# Fitting a nanobody to Enhancer of rudimentary

How can one binder satisfy charged side chains, oily patches and exposed backbone all at once? This site on Protein enhancer of rudimentary presents all three, spread over helices and loops, and a binder must make up for the water it strips from any polar group.

Target sequence: MSHTILLVQPGARPETRTYCDYESVNECMEGVCKIYEEHLKRRNPNTPTITYDISQLFDFIDTLIDISCLVYQKSTNTYAPYNKDWIKEKIYVLLRQAAFSPNA

Starting nanobody: QVQLVETGGGLVQPGGSLRLSCTASGFTFSDHAMRWVRQAPGKGLEWLSGIYNRVYLATYADSVKGRFTISRDNAKNTLYLQMNSLQPDDTAVYFCAADSSYDGSGFFSIDGLDYWGQGTQVTVSS

Co-folded model of the target and the binder:
């Protein structure tokens, strides 16, 4: 488990910058999904539970001015930075279980 | 005893819509990623859609993307599939399934146990 700090700038103004911390990379990636879910809830207040697909999530991530994370590296006692593309890759890993093809 | 029961199948004309439900019992529904799979006459199983348990993130096969919508209600232990713009090629038995190993660390867990329903028939015919 690696302590992970998510850094987000949703809009052009610097005062929109925020961070959240998580106990693992997977919890951080779930946290990114929950940011989008809050966005959906605000736009759709009468439908508190809205299912979305990975392309919708990635489009939302691309609307953010910036998103990155810092992952604790026990071997060096430092935080390594990772960019938006790395975050998208890790979110995709949460869904890798999705395909069971009948054309085996 | 684990049980998944699909309902909502039936006969529908091309272009029509159906909503399938899958009610779960005998396990903690909210701990499992859920899937929809279908089997057309004389064909193998075709994966259609999956939904993660910890957030409402879903995926779709290209064949149903834009027409089908997966959703879940963890308070009712129920998985749904909204099917729109149905065509004759959508005729199949539709199954729901639960993945007992969906924890985000390994999607194809060899040690995982999938639970399956008995299926519900969908027939699209003019």

All structures here are computed, and the binding outcomes are drawn from those models rather than measured. Residues are numbered sequentially along each chain, without an antibody numbering scheme. Each trial is compared with the parent sequence, the best design up to that point.

## The CDR2 and CDR3 loops

Does the Y52R, D99G variant lose affinity for the target?

Prediction: Yes, much affinity is lost. Binder Tyr52 hydrogen-bonds to and rests against target Glu30, while binder Asp99 only grazes target Gln97. Arginine might seem a natural partner for glutamate, but the variant cannot be placed reliably, and neither mutation can be blamed alone.

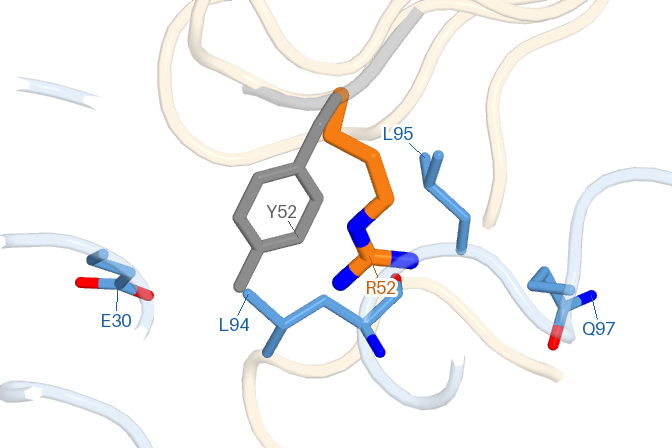
Y52R overlaid on the parent's pose near target Glu30 and Leu95, with the old side chain gray, the new one orange and target residues blue. Here and below, any dashes link polar atoms that lie close in one sampled model; some don't hold up in repeat predictions, and the text doesn't count them.

May I ask whether T59L is bad news for binding?

Prediction: No, neither good nor bad. The binder shifts, but leucine lies against target Leu95 just as threonine does. Extra hydrophobic surface seems to add little here, and Thr59 stays.

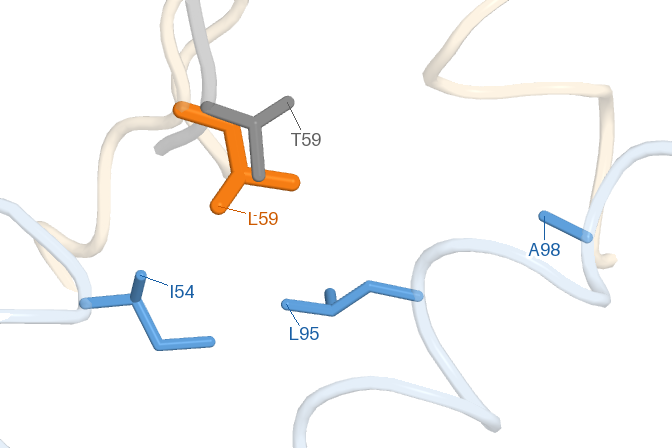
T59L beside target Ile54, Leu95 and Ala98.

Thinking about I51T with Y102I: worth it?

Prediction: Probably not; binding falls. Binder Ile51 contacts target Thr51, and binder Tyr102 contacts target Gln97. Both side chains shrink, which may weaken packing, but the resulting model is uncertain and their effects cannot be separated.

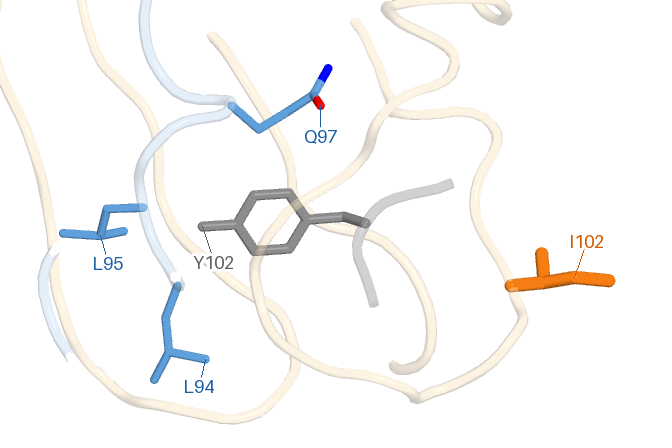
Y102I overlaid on the parent's pose near target Leu94, Leu95 and Gln97.

Does the L57Y variant lose affinity?

Prediction: Yes, affinity is lost. Binder Leu57 nestles among target Tyr52, Asp53, Ile54 and Leu95. Tyrosine yields no dependable pose, perhaps because its rigid ring and hydroxyl fit this largely nonpolar pocket poorly.

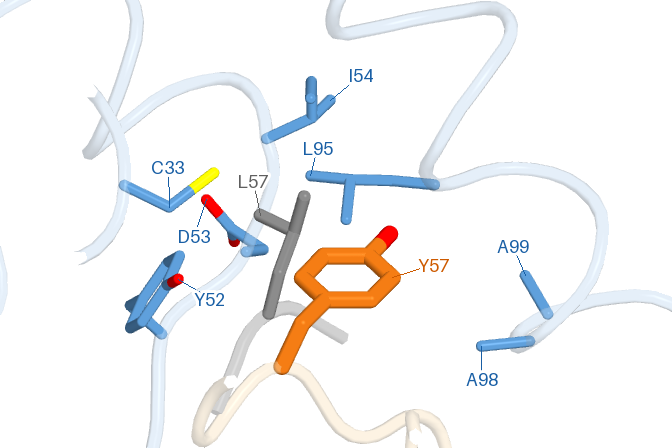
L57Y among target Tyr52, Asp53, Ile54 and Leu95.

Could you tell me whether Y56R is bad news for binding?

Prediction: Yes, it's bad news. Binder Tyr56 lies against target Glu37, Thr49 and Tyr52, and its backbone hydrogen-bonds to Glu37 and the backbone of Tyr52. The variant's placement is unclear, suggesting that a positive charge near Glu37 cannot replace the ring's packing.

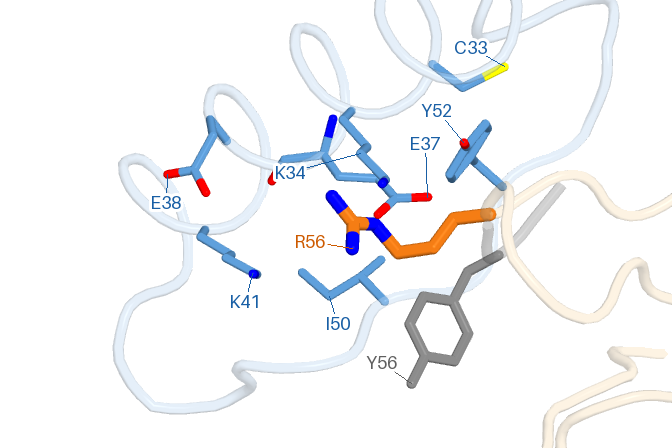
Y56R overlaid on the parent's pose near target Glu37, Lys41 and Tyr52.

Is Y52L worth making?

Prediction: Probably, yes. A gain in binding is expected. Binder residue 52 gives up its hydrogen bond to target Glu30 and, as leucine, meets target Leu95. As the pose adjusts, binder Phe108 gains contact with target Leu95 and Arg96, while binder Tyr56 loses its packing against target Tyr52. Nonpolar contact appears more valuable here than the hydrogen bond. Y52L enters the parent sequence.

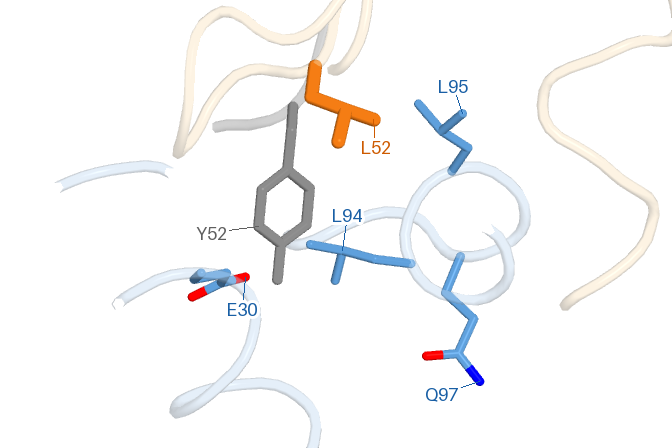
Y52L with target Glu30, Leu94 and Leu95.

## CDR2 around target Glu30 and Leu95

Does the R54M variant lose affinity for the target?

Prediction: Yes, a great deal. Binder Arg54 leans on target Glu30 and forms a salt bridge with it. Methionine is long but neutral, and the missing charge may explain why no convincing complex emerges.

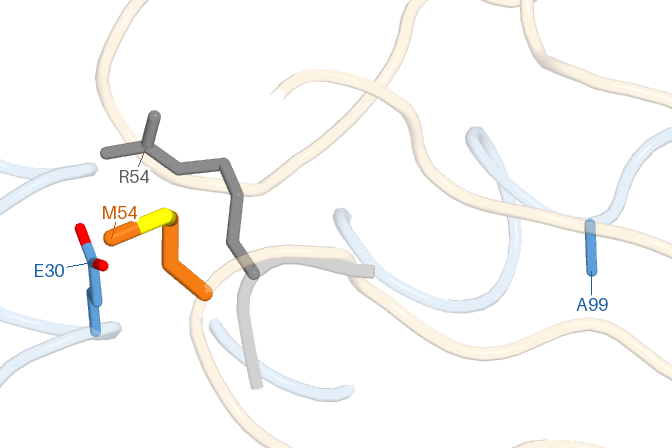
R54M near target Glu30 and Ala99.

If you don't mind my asking, is V55M bad news for binding?

Prediction: Yes, very bad news. Binder Val55 sits against the target helix at Glu30, Cys33, Lys34 and Glu37. Methionine leaves the pose unresolved, plausibly because it is too long for this niche.

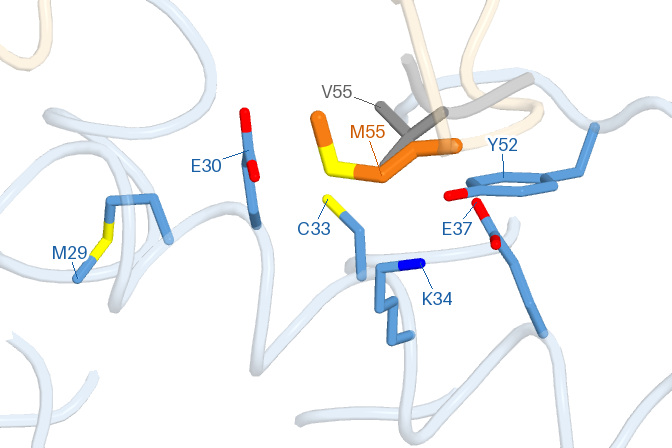
V55M facing target Glu30, Cys33, Lys34 and Glu37.

Thinking about L52S for the binder: worth it?

Prediction: Probably not; binding falls sharply. Binder Leu52 contacts target Leu95, whereas the serine variant has no trustworthy placement. A small polar side chain presumably cannot cover that oily surface.

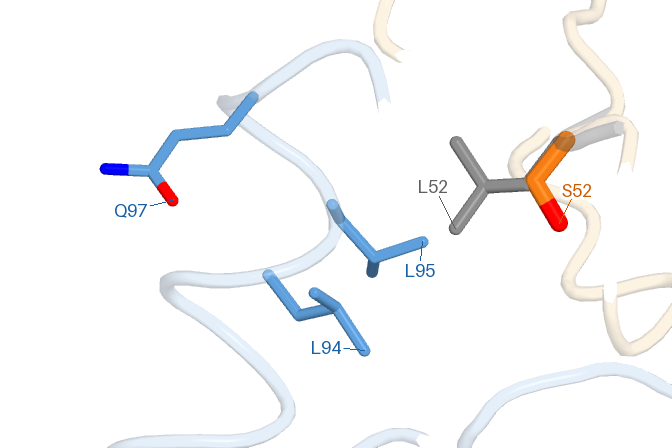
L52S overlaid on the parent's pose near target Leu94, Leu95 and Gln97.

## CDR3 and the tip of CDR2

Does the F107L variant lose affinity?

Prediction: No, it gains affinity. Binder Phe107 rests on target Leu95, which the smaller leucine only brushes. The binder also shifts and may settle better overall, though the contacts do not explain the gain. F107L joins the parent sequence.

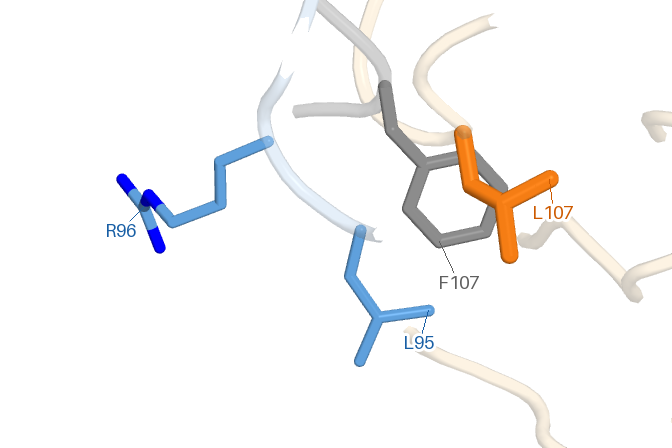
F107L beside target Leu95 and Arg96.

May I ask whether R54G is bad news for binding?

Prediction: Yes, it's bad news. In the current parent sequence, Arg54 contacts target Glu30 without a modelled salt bridge. Glycine merely skims target Glu30, Lys34 and Phe100. The altered pose restores packing between binder Tyr56 and target Tyr52, apparently too little to offset the missing side chain.

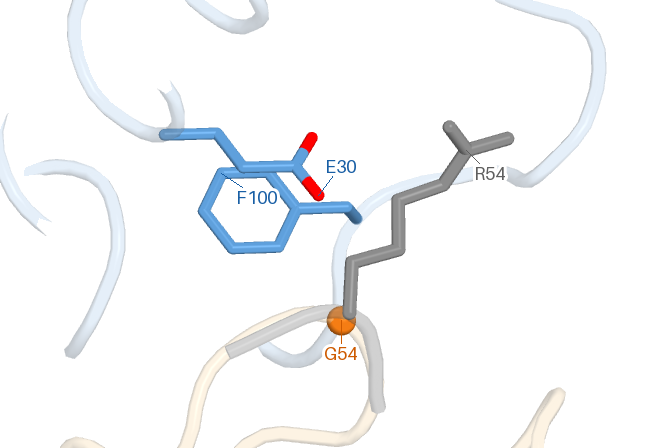
R54G near target Glu30 and Phe100.

Would V55H be worth it?

Prediction: Probably not; binding drops steeply. Binder Val55 fits against target Glu30, Cys33 and Lys34, while histidine gives no reliable complex. As with methionine, excess bulk is a likely cause.

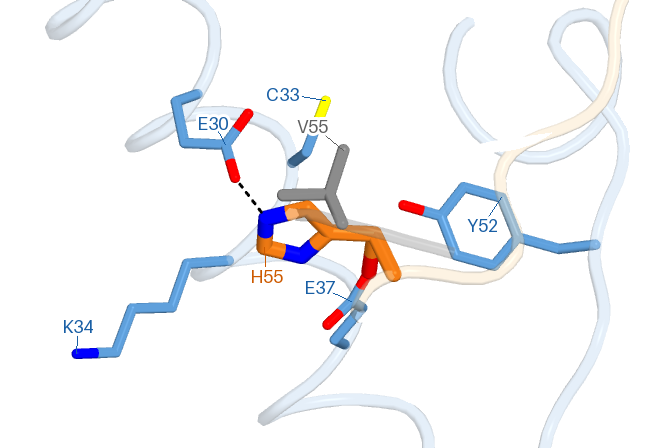
V55H facing target Glu30, Cys33, Lys34 and Glu37.

Does the S105N, F108E variant lose affinity for the target?

Prediction: No, it gains affinity. Binder Ser105 grazes target Leu94 and Gln97, and binder Phe108 lies on target Leu95, yet neither replacement keeps a consistent contact. Instead the binder moves: its framework Trp47 hydrogen-bonds to the backbone of target Ala98 and meets Ala99, and its Leu52 reaches target Leu94. The benefit may come from this reseating, with neither mutation separately creditable. Both enter the parent sequence.

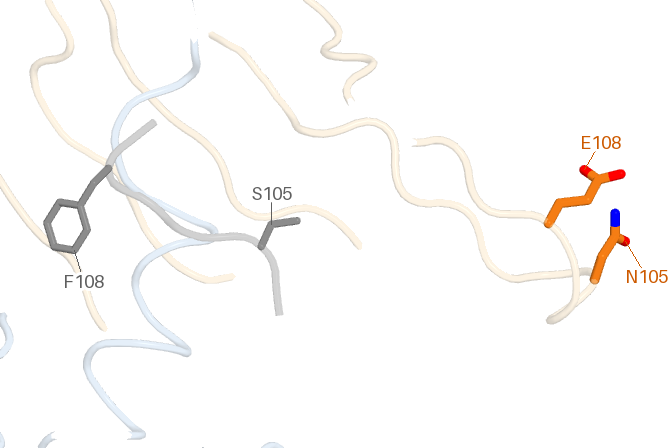
S105N and F108E, with the previous binder overlaid on the new pose and no target residue close enough to draw.

Could you tell me whether M34V with V55D is bad news for binding?

Prediction: Yes, very bad news. Binder Met34 has no lasting target contact, while binder Val55 touches target Glu30, Cys33, Lys34 and Glu37. The variant cannot be positioned with confidence. Aspartate between two glutamates probably suffers repulsion, although M34V may also contribute.

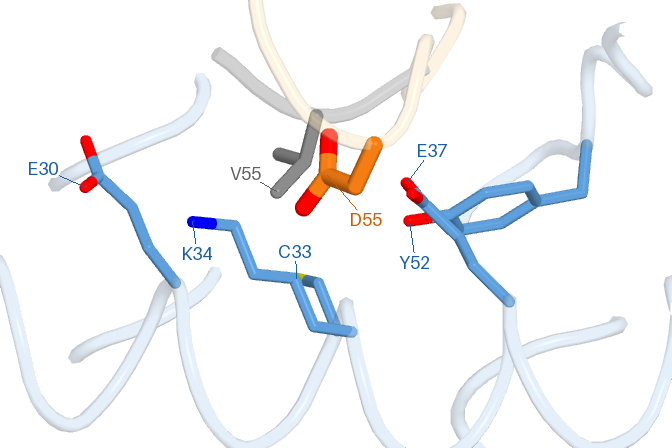
V55D overlaid on the parent's pose near target Glu30, Lys34 and Glu37.

## The target's C-terminal segment

Thinking about R35Y: worth it?

Prediction: Probably not; a large loss is expected. Binder Arg35, in CDR1, hydrogen-bonds to the backbone of target Gln97 and Ala99 and lies against Ala98 and Phe100. Tyrosine just brushes target Arg96. In the shifted pose, binder Trp47 loses its contacts with target Ala98 and Ala99, and binder Thr59 leaves Ala98. Arginine's ability to donate several hydrogen bonds probably anchors this segment.

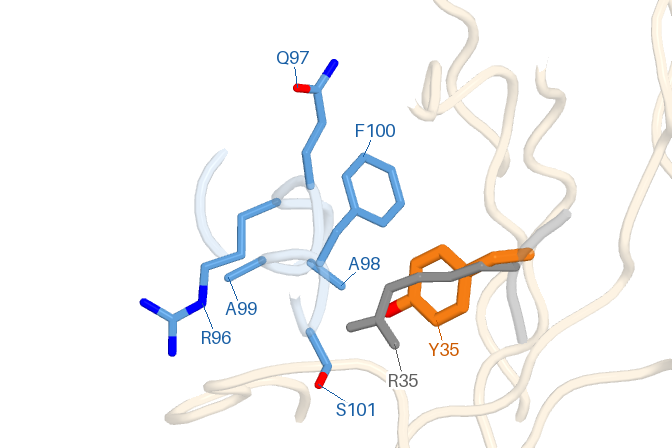
R35Y alongside target Arg96 through Ser101.

Does the G50S, D114P variant lose affinity?

Prediction: No, affinity is about preserved. Binder Gly50 scarcely reaches target Ala98; Ser50 makes no regular contact, nor does either residue at binder position 114. Binder Tyr56 and Ser71 pick up target Ile50 and Thr51, respectively, while binder Trp47 loses target Ala98 and Ala99, and binder Ile51 loses target Thr51. These changes may cancel out. The parent sequence stays unchanged.

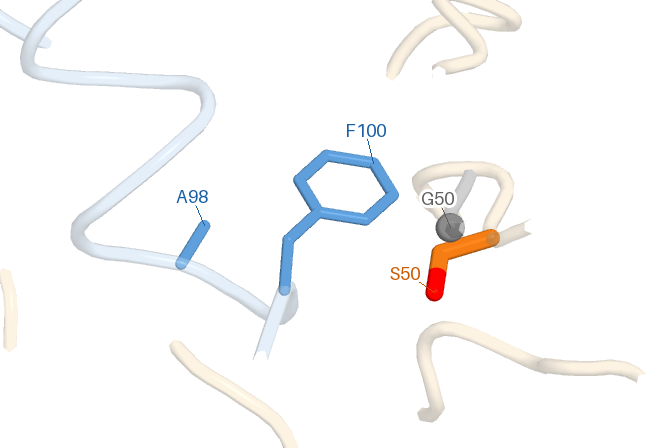
G50S near target Ala98 and Phe100.

## The loop around target Tyr52

Might I ask whether Y56I is bad news for binding?

Prediction: Yes, it's bad news. Binder Tyr56 touches target Thr49 and pairs backbone to backbone with target Tyr52. Isoleucine loses both interactions, although it keeps the backbone hydrogen bond to target Glu37 and packs against Glu37, Ile50 and Tyr52. The binder shifts, and its Trp47 leaves target Ala98, Ala99 and Phe100. New contacts from binder Asp73, Tyr102 and Leu107 apparently fail to compensate.

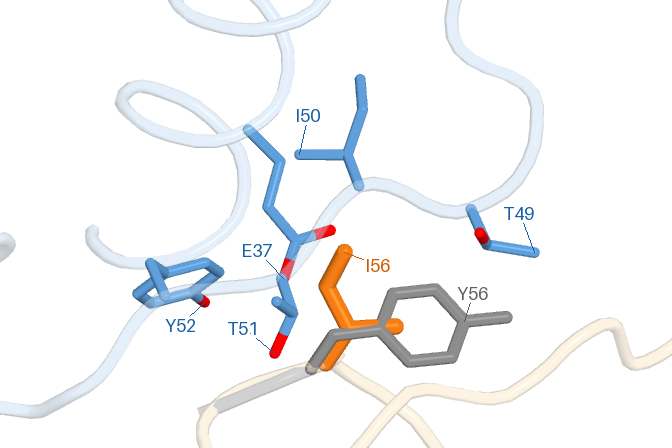
Y56I with target Glu37, Thr49, Ile50 and Tyr52.

Is Y56V worth making?

Prediction: Probably not; binding falls. Valine makes the same contacts as isoleucine, again losing the backbone pairing with target Tyr52 and the hold of binder Trp47 on the target's tail. Branching close to the backbone may disturb an alignment that tyrosine supports.

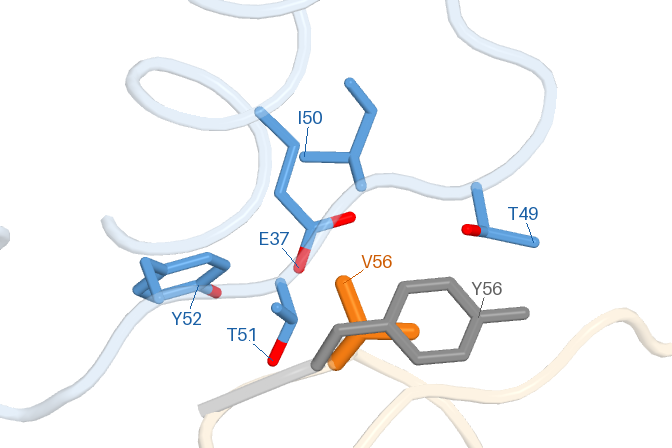
Y56V with target Glu37, Thr49, Ile50 and Tyr52.

Does the L52S, Y56R variant lose affinity for the target?

Prediction: Yes, heavily. Binder Leu52 covers target Leu94 and Leu95, while binder Tyr56 engages target Glu37, Thr49 and Tyr52. With both replaced, no credible pose remains, consistent with each mutation's predicted cost in an earlier parent sequence.

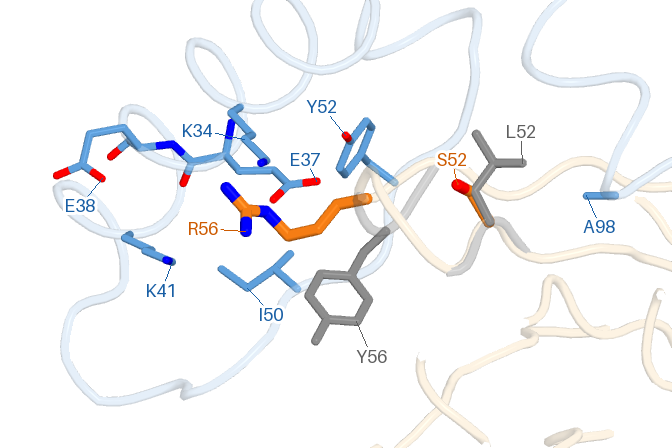
L52S and Y56R overlaid on the parent's pose near target Glu37, Tyr52 and Ala98.

## The whole interface

The best-ranked design carries Y52L, S105N, F107L and F108E. Its interface is modelled with confidence, and it is predicted to bind far better than the starting nanobody.

Its sequence: QVQLVETGGGLVQPGGSLRLSCTASGFTFSDHAMRWVRQAPGKGLEWLSGILNRVYLATYADSVKGRFTISRDNAKNTLYLQMNSLQPDDTAVYFCAADSSYDGNGLESIDGLDYWGQGTQVTVSS

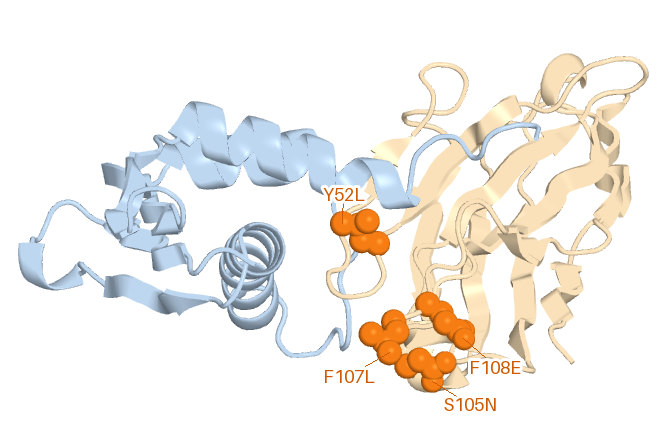
The whole complex, with the target pale blue, the binder pale orange and side chains that differ from the start as orange spheres.

The predictions favor a binder that grips this target mainly through CDR2. They favor leucine at binder positions 52 and 57 for the nonpolar surface around target Leu95, arginine at 54 facing target Glu30, and compact valine at 55 against the helix. Tyrosine is preferred at binder position 56, whose backbone joins that of binder Ala58 in pairing with target Tyr52. Beyond CDR2, binder Arg35 and Trp47 hold the target's C-terminal segment through packing and hydrogen bonds to its backbone.

In CDR3, the models prefer Leu107 and the Asn105 and Glu108 pair, even though these make little direct contact. They argue against larger and probably acidic side chains at binder position 55, serine at 52, tyrosine at 57, arginine or beta-branched residues at 56, and giving up the arginine at either 35 or 54.